The target is an HTH LytTR-type domain-containing protein from Paenibacillus.

Target sequence: MYVIGHDNQVYDIEETDIICIEVHRPTVIYRTLHGEFRRPRTVKEHVMIYGPLGFMQIDKNKITNLKIIEKYADGEVHYAGVKYPISRRRVKEIRKYLLDNSPK

Starting nanobody, numbered sequentially along the chain: QVQLQESGGGLVQAGGSLRLSCAASGSSSSSYRTDWDRQAPGKQRELVATITGDGRIKYADSVKGRFTISRDNAKNTVYLQMNSLKPEDTAVYYCNALYIDSRGNFEWYWGQGTQVTVSS

Co-folded model of the target and the binder:
Amino acid sequence: MYVIGHDNQVYDIEETDIICIEVHRPTVIYRTLHGEFRRPRTVKEHVMIYGPLGFMQIDKNKITNLKIIEKYADGEVHYAGVKYPISRRRVKEIRKYLLDNSPK
Amino acid sequence: QVQLQESGGGLVQAGGSLRLSCAASGSSSSSYRTDWDRQAPGKQRELVATITGDGRIKYADSVKGRFTISRDNAKNTVYLQMNSLKPEDTAVYYCNALYIDSRGNFEWYWGQGTQVTVSS
């Protein structure tokens, strides 16, 4: 599972190494055999985790999976029948991503 | 709208060759990007090869040197030449195509797939 360390970096930890889970909303802390970690909270942290999996930020508080994007029309991107408004600048970034033929 | 039809799949012995075709109908222009994907039973769908409208090409590492993607714009068709086939190449092969209009709108279209079976 992906978590954030004290250095604000992403770590992949094993649930079987967790000693204690502390919930202090909005923060969740994992005390483990290998150190202390927290749940991702920010859009930036989610971009660090899911960006390599093909997710891209489309709004200040949203990231979406470009591997399953269906179309863009009329200021909206479409995913399996779900529509999201998007700015012209961000759709330009999506088009650039789609032209990069590196499989991820 | 745009429809993609794959063809050229079948049964072939290991070491053999096949050429897949992805014919597009319903569009007056070439695709902006066409991908060949494959999915074997119980496996995740994986990208095999990509060709863009400006001619950029990429391959998955597992097929480099054996597979060649190409395009005939006059026929609105993208090909996948598959040489030195191995049993692990057995999968349903799909073509997917991205079309972009002059206004910057875009849409992906998907083919129905063609079965490739490589016997040992």
């Amino acid at each position: 599972m992906y978590v954030i360390g004290h250095d604000n970096q992403v770590y992949d930890i094993e649930e079987t190494d967790i000693i204690c889970i502390e919930v202090h909303r909005p923060t969740v802390i994992y005390r483990t055999l290998h150190g202390e970690f927290r749940r991702p909270r920010t859009v930036k942290e989610h971009v660090m985790i899911y960006g390599p999996l093909g997710f891209m930020q489309i709004d200040k508080n949203k990231i979406t999976n470009l591997k399953i994007i269906e179309k863009y029309a009329d200021g909206e991107v479409h995913y399996a029948g779900v529509k999201y408004p998007i700015s012209r600048r961000r759709v330009k970034e999506i088009r650039k991503y789609l032209l990069d033929n590196s499989p991820k | 709208q745009v429809q993609l039809q794959e063809s050229g799949g079948g049964l072939v012995q290991a070491g053999g060759s096949l050429r897949l075709s992805c014919a597009a109908s319903g569009s007056s222009s070439s695709s902006y990007r066409t991908d060949w994907d494959r999915q074997a039973p119980g496996k995740q769908r994986e990208l095999v090869a990509t060709i863009t409208g400006d001619g950029r090409i990429k391959y998955a590492d597992s097929v480099k040197g054996r597979f060649t993607i190409s395009r005939d714009n006059a026929k609105n068709t993208v090909y996948l030449q598959m040489n030195s086939l191995k049993p692990e190449d057995t999968a349903v092969y799909y073509c997917n195509a991205l079309y972009i209009d002059s206004r910057g709108n875009f849409e992906w279209y998907w083919g129905q797939g063609t079965q490739v079976t490589v016997s040992s």

All structures and binding outcomes here were predicted by computer, and none was measured experimentally.

The first trial made the mutation E107V in CDR3, and the variant performed on a par with the starting design in silico. Glu107 had rested against the target's Lys71, which valine only grazed. The pose shifted, trading contacts with the target's Arg95 and Leu98 for hydrogen bonds to its Leu99 and Ser102. Glutamate beside lysine looks like a natural pairing, but it seemed dispensable here. The starting design remained the parent, the running best on which each trial was built.

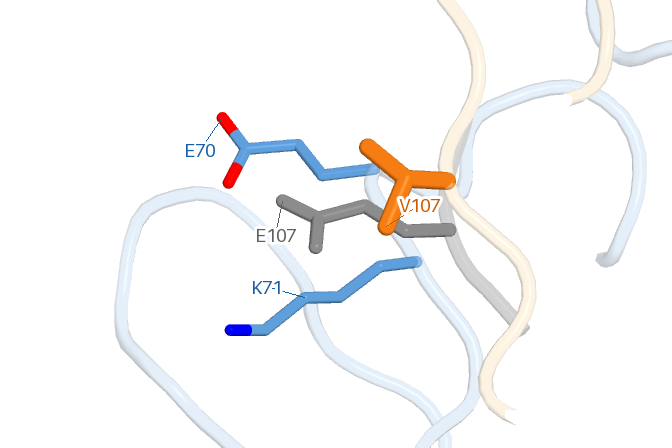
E107V beside target Glu70 and Lys71, with the old side chain gray, the new one orange and target residues blue. Only one of the repeated predictions is pictured each time, with dashes for its possible hydrogen bonds; only those that persist from model to model count as bonds in the text.

K58R/I100F/F106M came next and underperformed the parent by a wide margin. In the parent, Lys58 of CDR2 lay against the target's Asn101 and Ser102, and Ile100 of CDR3 against its Arg95. Phe106, also in CDR3, nestled among target Ile69, Lys71, Tyr72, Ile94, Arg95 and Leu98. The variant could not be placed reliably on the target, and the loss could not be assigned to any one mutation.

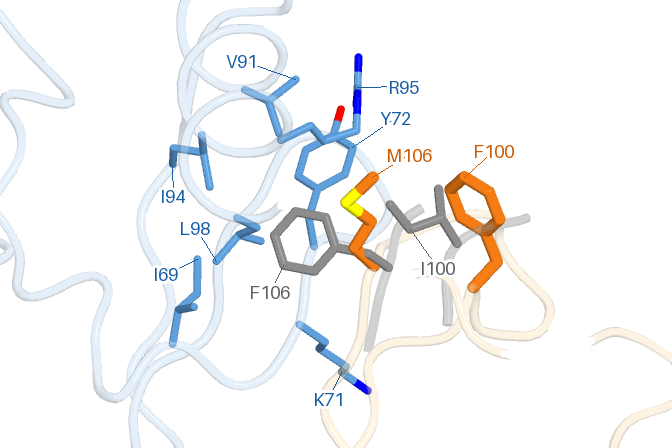
F106M and I100F overlaid on the parent's pose, near target Tyr72, Ile94, Arg95 and Leu98.

With F106W alone, the design underperformed in silico. Tryptophan kept the backbone hydrogen bond that the binder's residue 106 made with target Tyr72, and still lay against Tyr72, Arg95 and Leu98. In a shifted pose, it reached the target's Leu99 but lost Ile69, Lys71 and Ile94. The larger ring system may have fitted this site less well, and new polar contacts elsewhere did not make up the difference.

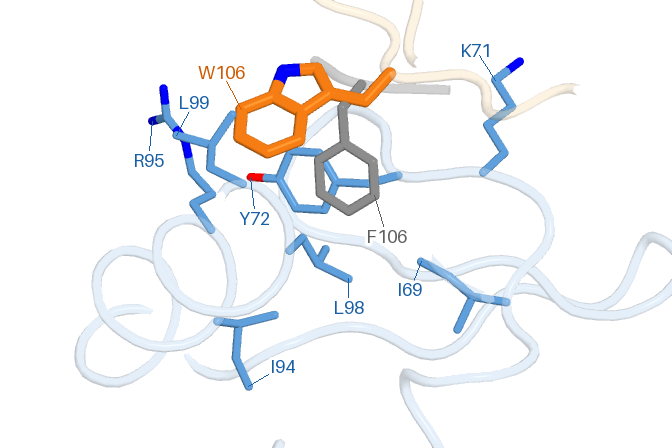
F106W among target Ile69, Lys71, Tyr72, Ile94, Arg95, Leu98 and Leu99.

The trial of R56F/I57R/F106E heavily underperformed the parent and gave no dependable pose. In CDR2, Arg56 had hydrogen-bonded to the backbone of target Leu99, while Ile57 only brushed Asn101. A phenylalanine side chain cannot donate that bond, and glutamate at 106 brought a charge to a largely hydrophobic site. Either could have been costly, but they were not tested separately.

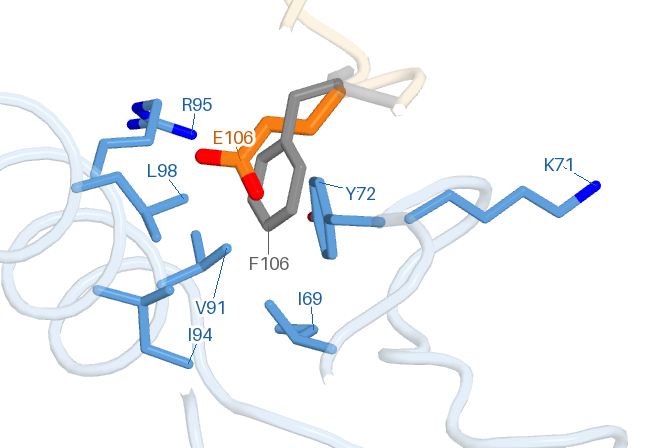
F106E overlaid on the parent's pose, near target Ile69, Tyr72, Ile94 and Leu98.

L98N/E107T/W108F, all in CDR3, also underperformed in silico. The binder's Leu98 had touched the target's own Leu98, and Glu107 its Lys71. Trp108 had leaned on target Ile69 and formed a backbone hydrogen bond with Glu70. The variant's placement was too uncertain to read new contacts from it. Since position 107 had already tolerated valine, the reduced hydrophobic surface at 98 and 108 was the likelier cause, though this remained an inference.

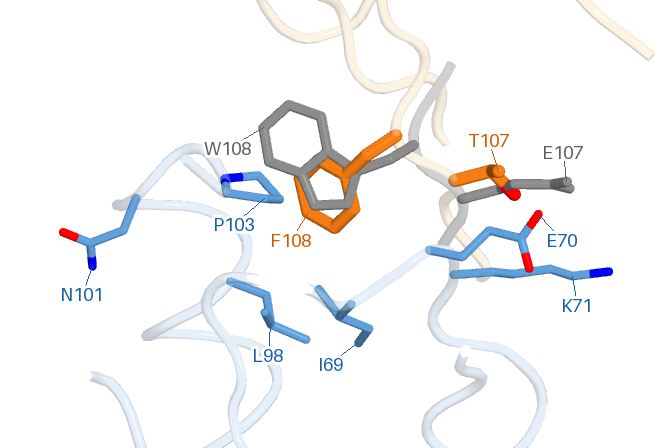
W108F and E107T near target Ile69, Glu70, Lys71 and Leu98.

The single mutation F106Y outperformed the parent in silico. Tyrosine preserved the backbone bond to target Tyr72 and, in a shifted pose, lay against Tyr72, Arg95, Leu98 and Leu99. It also hydrogen-bonded to Arg95, including its backbone. Elsewhere, the binder's Arg33 moved its hydrogen bond from the target's Leu98 backbone to that of Leu99, Asp35 bonded to target Ser102, and the binder's Leu98 settled on target Leu99.

Tryptophan had produced a similar rearrangement without benefit, so the shift alone was probably not the explanation. Tyrosine's hydroxyl, which offers a polar partner at the edge of a hydrophobic patch, plausibly gave it the advantage over phenylalanine. This variant became the parent.

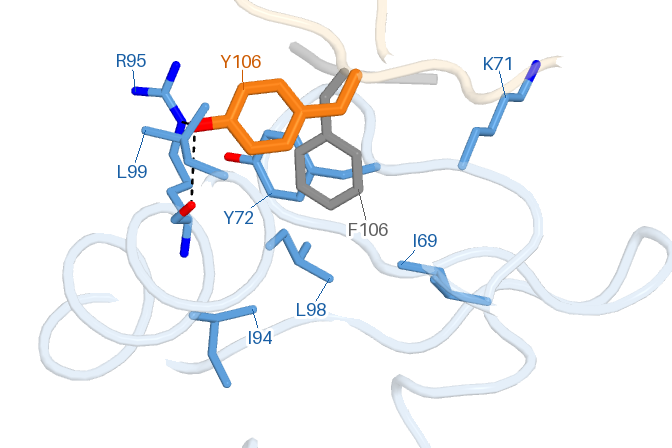
F106Y with target Ile69, Lys71, Tyr72, Ile94, Arg95, Leu98 and Leu99.

Y106V underperformed this new parent. Valine held on to the backbone bond and side-chain contact with target Tyr72, but no longer reached Arg95, Leu98 or Leu99. The binder's Ile100 gained contact with Leu99, without rescuing the design. Position 106 appeared to need enough length to span from the target strand carrying Tyr72 to the helix carrying those other residues.

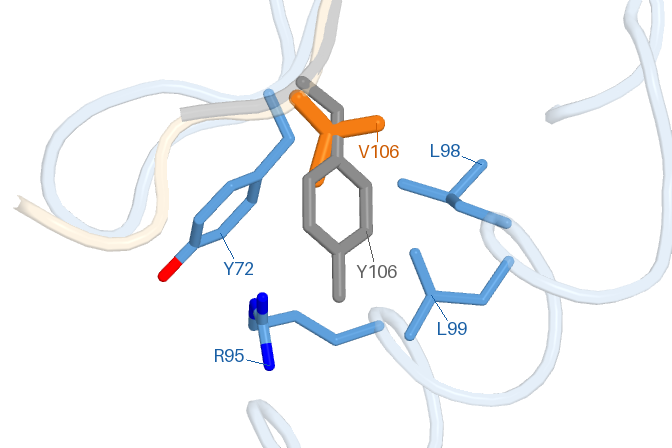
Y106V beside target Tyr72, Arg95, Leu98 and Leu99.

In the next trial, I100L underperformed the parent in silico. The binder's Ile100 had made only glancing contact with target Leu99, whereas leucine packed against it. The contacts therefore did not explain the result. The two residues branch at different carbons, which might matter to the shape of CDR3, but added contact evidently did not guarantee a better prediction.

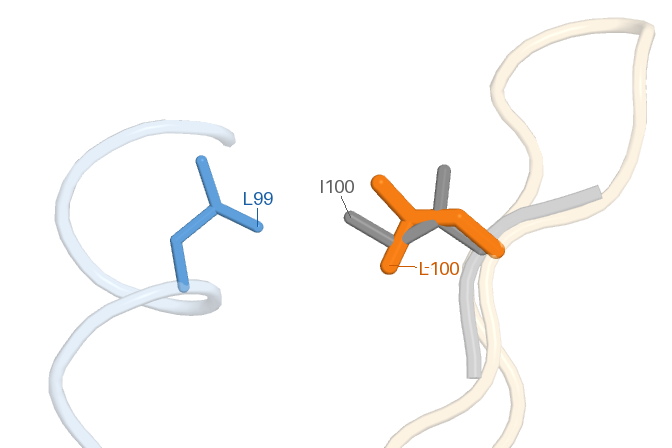
I100L next to target Leu99.

L98I/N105L/W108L sharply underperformed, leaving no trustworthy pose. In the parent, the binder's Leu98 touched target Leu99, and Asn105 sat against Ala73 while hydrogen-bonding to the backbone of Asp74. Trp108 by now spread across target Ile69, Lys71, Leu98, Ser102 and Pro103. Leucine has no side-chain amide to replace asparagine's and offers much less surface than tryptophan, so several supports may have weakened together.

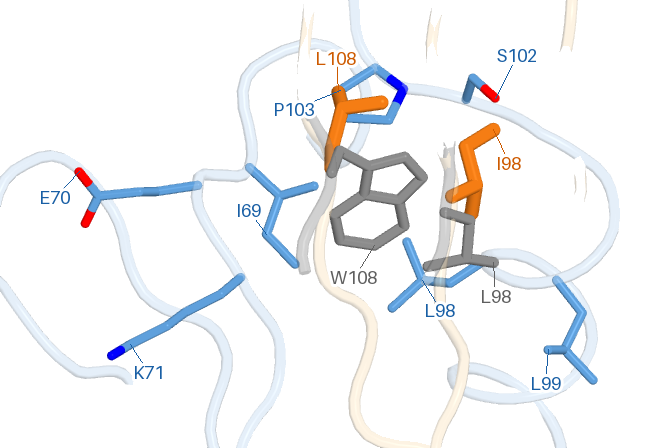
W108L and L98I overlaid on the parent's pose, near target Ile69, Lys71, Leu98, Leu99 and Pro103.

Y32G/R33S/L98I, which combined mutations in CDR1 and CDR3, strongly underperformed in silico as well. Glycine lost the contact that Tyr32 had made with target Leu99. Serine kept Arg33's hydrogen bond to the Leu99 backbone but gave up its contact with Asp100, and isoleucine at the binder's position 98 still touched Leu99. Stripping large side chains from CDR1 probably left this end of the target helix poorly covered, although a cost from L98I could not be excluded.

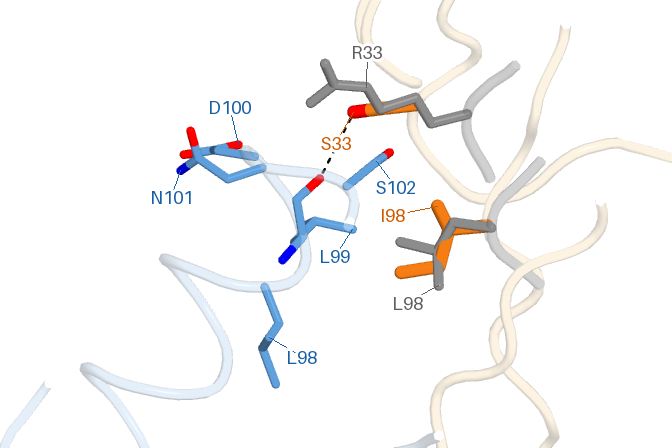
R33S and L98I near target Leu98, Leu99, Asp100, Asn101 and Ser102.

The combination R33K/G104K/Y106L outperformed the parent in silico. Lys33 retained the bond to the target's Leu99 backbone and added one to Ser102, while losing the contact with Asp100. The binder's Lys104 bonded to target Arg95 through its backbone, just as glycine had. Leu106 gave up tyrosine's interactions with Arg95 but kept the backbone bond to Tyr72 and the packing against target Tyr72, Leu98 and Leu99. The binder's Trp108 also picked up contact with Glu70.

Leucine thus bridged strand and helix where valine had fallen short, and an aromatic ring was not essential. This trial alone could not apportion the credit, and all three mutations were carried forward into the new parent.

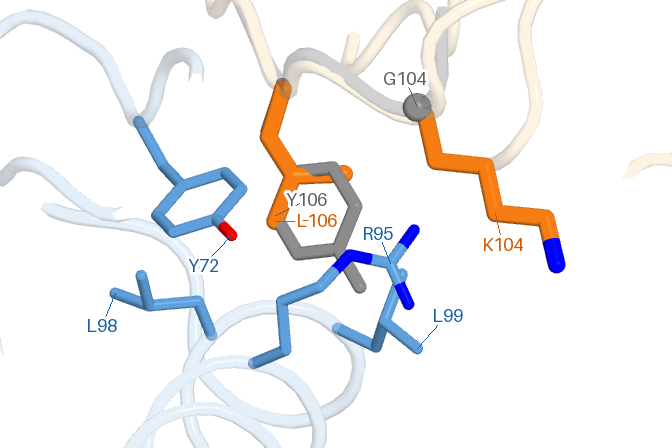
Y106L and G104K with target Tyr72, Arg95, Leu98 and Leu99.

After W108V, the design underperformed by a large margin. Trp108 had covered target Ile69, Glu70, Lys71, Leu98, Ser102 and Pro103. The pose moved, and Val108 instead lay against Tyr72 and took up the backbone bond that residue 106 had made in the parent. The binder's Lys33 and Asp35 lost their hydrogen bonds to the target, while its framework residues Gln44 and Arg45 found new contacts. This slippage suggested that the broad tryptophan ring helped hold CDR3 in register along the target strand.

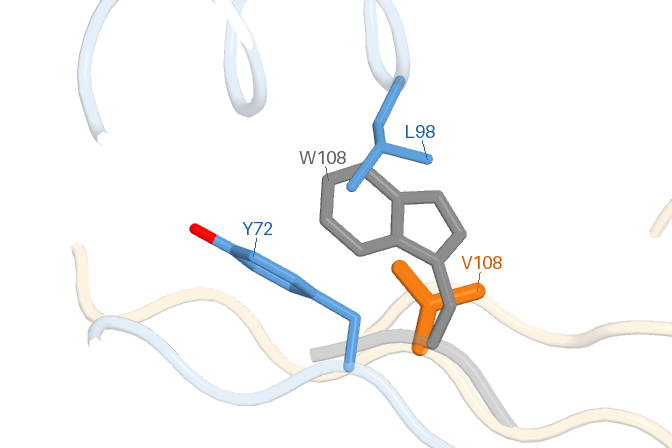
W108V with target Tyr72 and Leu98, the parent binder overlaid on the variant's pose.

W108D likewise underperformed the parent severely, and no convincing pose emerged. Aspartate is short and charged, a poor substitute for a flat ring lying on target Ile69, Leu98 and Pro103, and the nearby Glu70 might also have repelled it. Together with valine, it pointed to a need for both bulk and hydrophobic character at 108.

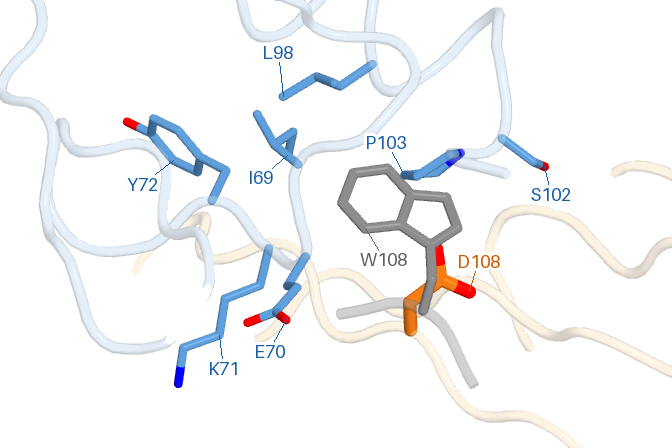
W108D near target Ile69, Glu70, Lys71, Tyr72, Leu98, Ser102 and Pro103.

The CDR3 mutations R103D/K104G/N105D markedly underperformed in silico. Arg103 had formed a salt bridge with target Asp74, whereas aspartate made no lasting contact. Gly104 kept the backbone bond to Arg95, and Asp105 kept asparagine's contacts with Ala73 and the Asp74 backbone, though the binder's Glu107 came away from Lys71. The loop had exchanged two positive side chains for two negative ones beside an acidic target residue. Repulsion and the missing salt bridge were plausible causes, but no mutation was isolated.

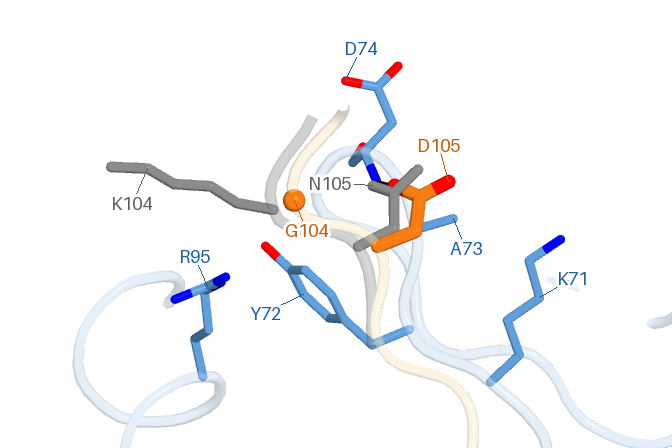
N105D and K104G beside target Lys71, Tyr72, Ala73, Asp74 and Arg95.

L106F restored the starting residue at that position and underperformed the parent. Phenylalanine kept leucine's contacts with target Tyr72, Leu98 and Leu99 and added packing against Arg95, but the binder's Lys104 lost its backbone bond to that arginine. The ring may have disturbed this bond without offering the hydrogen bonds tyrosine had made. Because only one residue changed, the trial showed that leucine was favored over phenylalanine in this background.

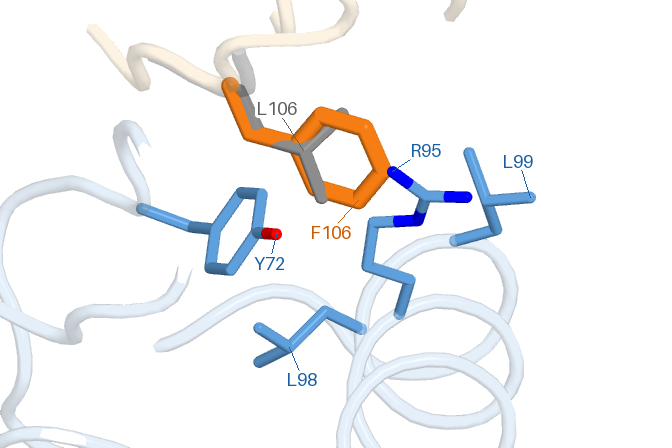
L106F among target Tyr72, Arg95, Leu98 and Leu99.

K104Q/L106I/W108D underperformed drastically in silico and could not be positioned with confidence. It altered the binder's Lys104, whose backbone had bonded to target Arg95, along with both Leu106 and Trp108, the main hydrophobic contacts of CDR3. W108D had caused a similar collapse by itself, so little could be learned about glutamine at 104 or isoleucine at 106.

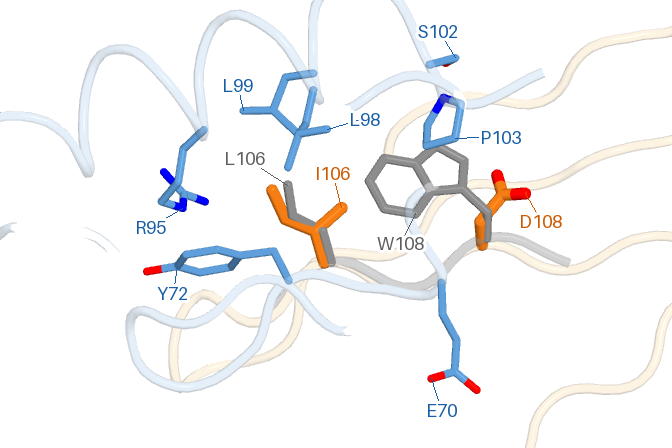
L106I and W108D overlaid near target Glu70, Tyr72, Arg95, Leu98, Leu99 and Pro103.

With L98K, the variant greatly underperformed the parent. The binder's Leu98 had simply rested on target Leu99. Lysine touched target Leu98 and Leu99 and hydrogen-bonded to their backbones, to the backbone of Asn101 and to Ser102. However, the binder's Lys33 and Asp35 lost their bonds to Ser102, and its framework Asp37 lost a salt bridge with the target's Lys104. The new lysine may have displaced a better polar network while paying the cost of burying a charge.

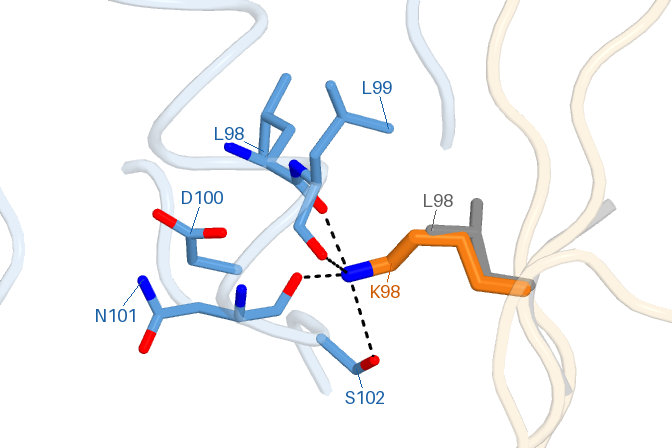
L98K with target Leu98, Leu99, Asp100, Asn101 and Ser102.

The best design overall was the one produced by R33K/G104K/Y106L, which differed from the starting nanobody by R33K/G104K/F106L. It far outperformed the start in silico, although its predicted interface was only moderately confident.

Final sequence: QVQLQESGGGLVQAGGSLRLSCAASGSSSSSYKTDWDRQAPGKQRELVATITGDGRIKYADSVKGRFTISRDNAKNTVYLQMNSLKPEDTAVYYCNALYIDSRKNLEWYWGQGTQVTVSS

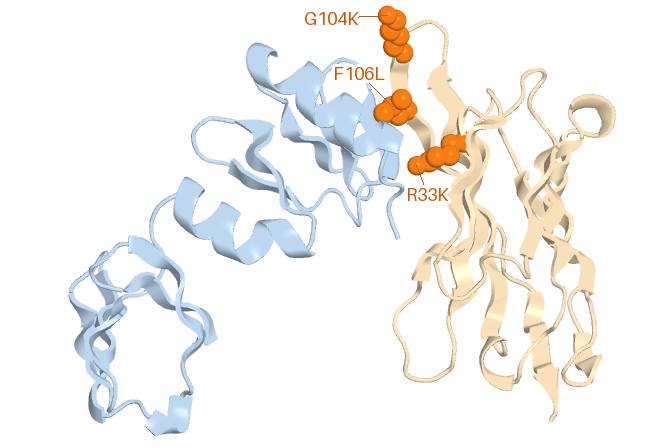
The whole final complex, with the target pale blue, the binder pale orange and side chains that differ from the start shown as orange spheres.

For this target, the predictions favored a CDR3 lying along the strand from Glu70 to Ala73, anchored by binder positions 106 and 108. Position 106 bonded through its backbone to target Tyr72 and did best with a side chain that also reached Leu98 and Leu99 on the helix. Leucine served in the best design and tyrosine improved on phenylalanine, whereas valine seemed too short and tryptophan too bulky. At 108, the predictions favored keeping tryptophan spread over target Ile69, Leu98 and Pro103.

Around these anchors, the favored design surrounded target Leu99 with the binder's Tyr32, Leu98 and Ile100. Its Lys33 and Asp35 hydrogen-bonded to target Ser102, Asp37 paired with the target's Lys104, and Arg103 and Asn105 engaged Asp74. Support for several of these came only from contacts or combined mutations, while position 107 tolerated valine in the starting design. The predictions argued against a small or acidic residue at 108, lysine at 98 and leucine at 100, and less directly against trimming CDR1 or making the loop acidic near target Asp74.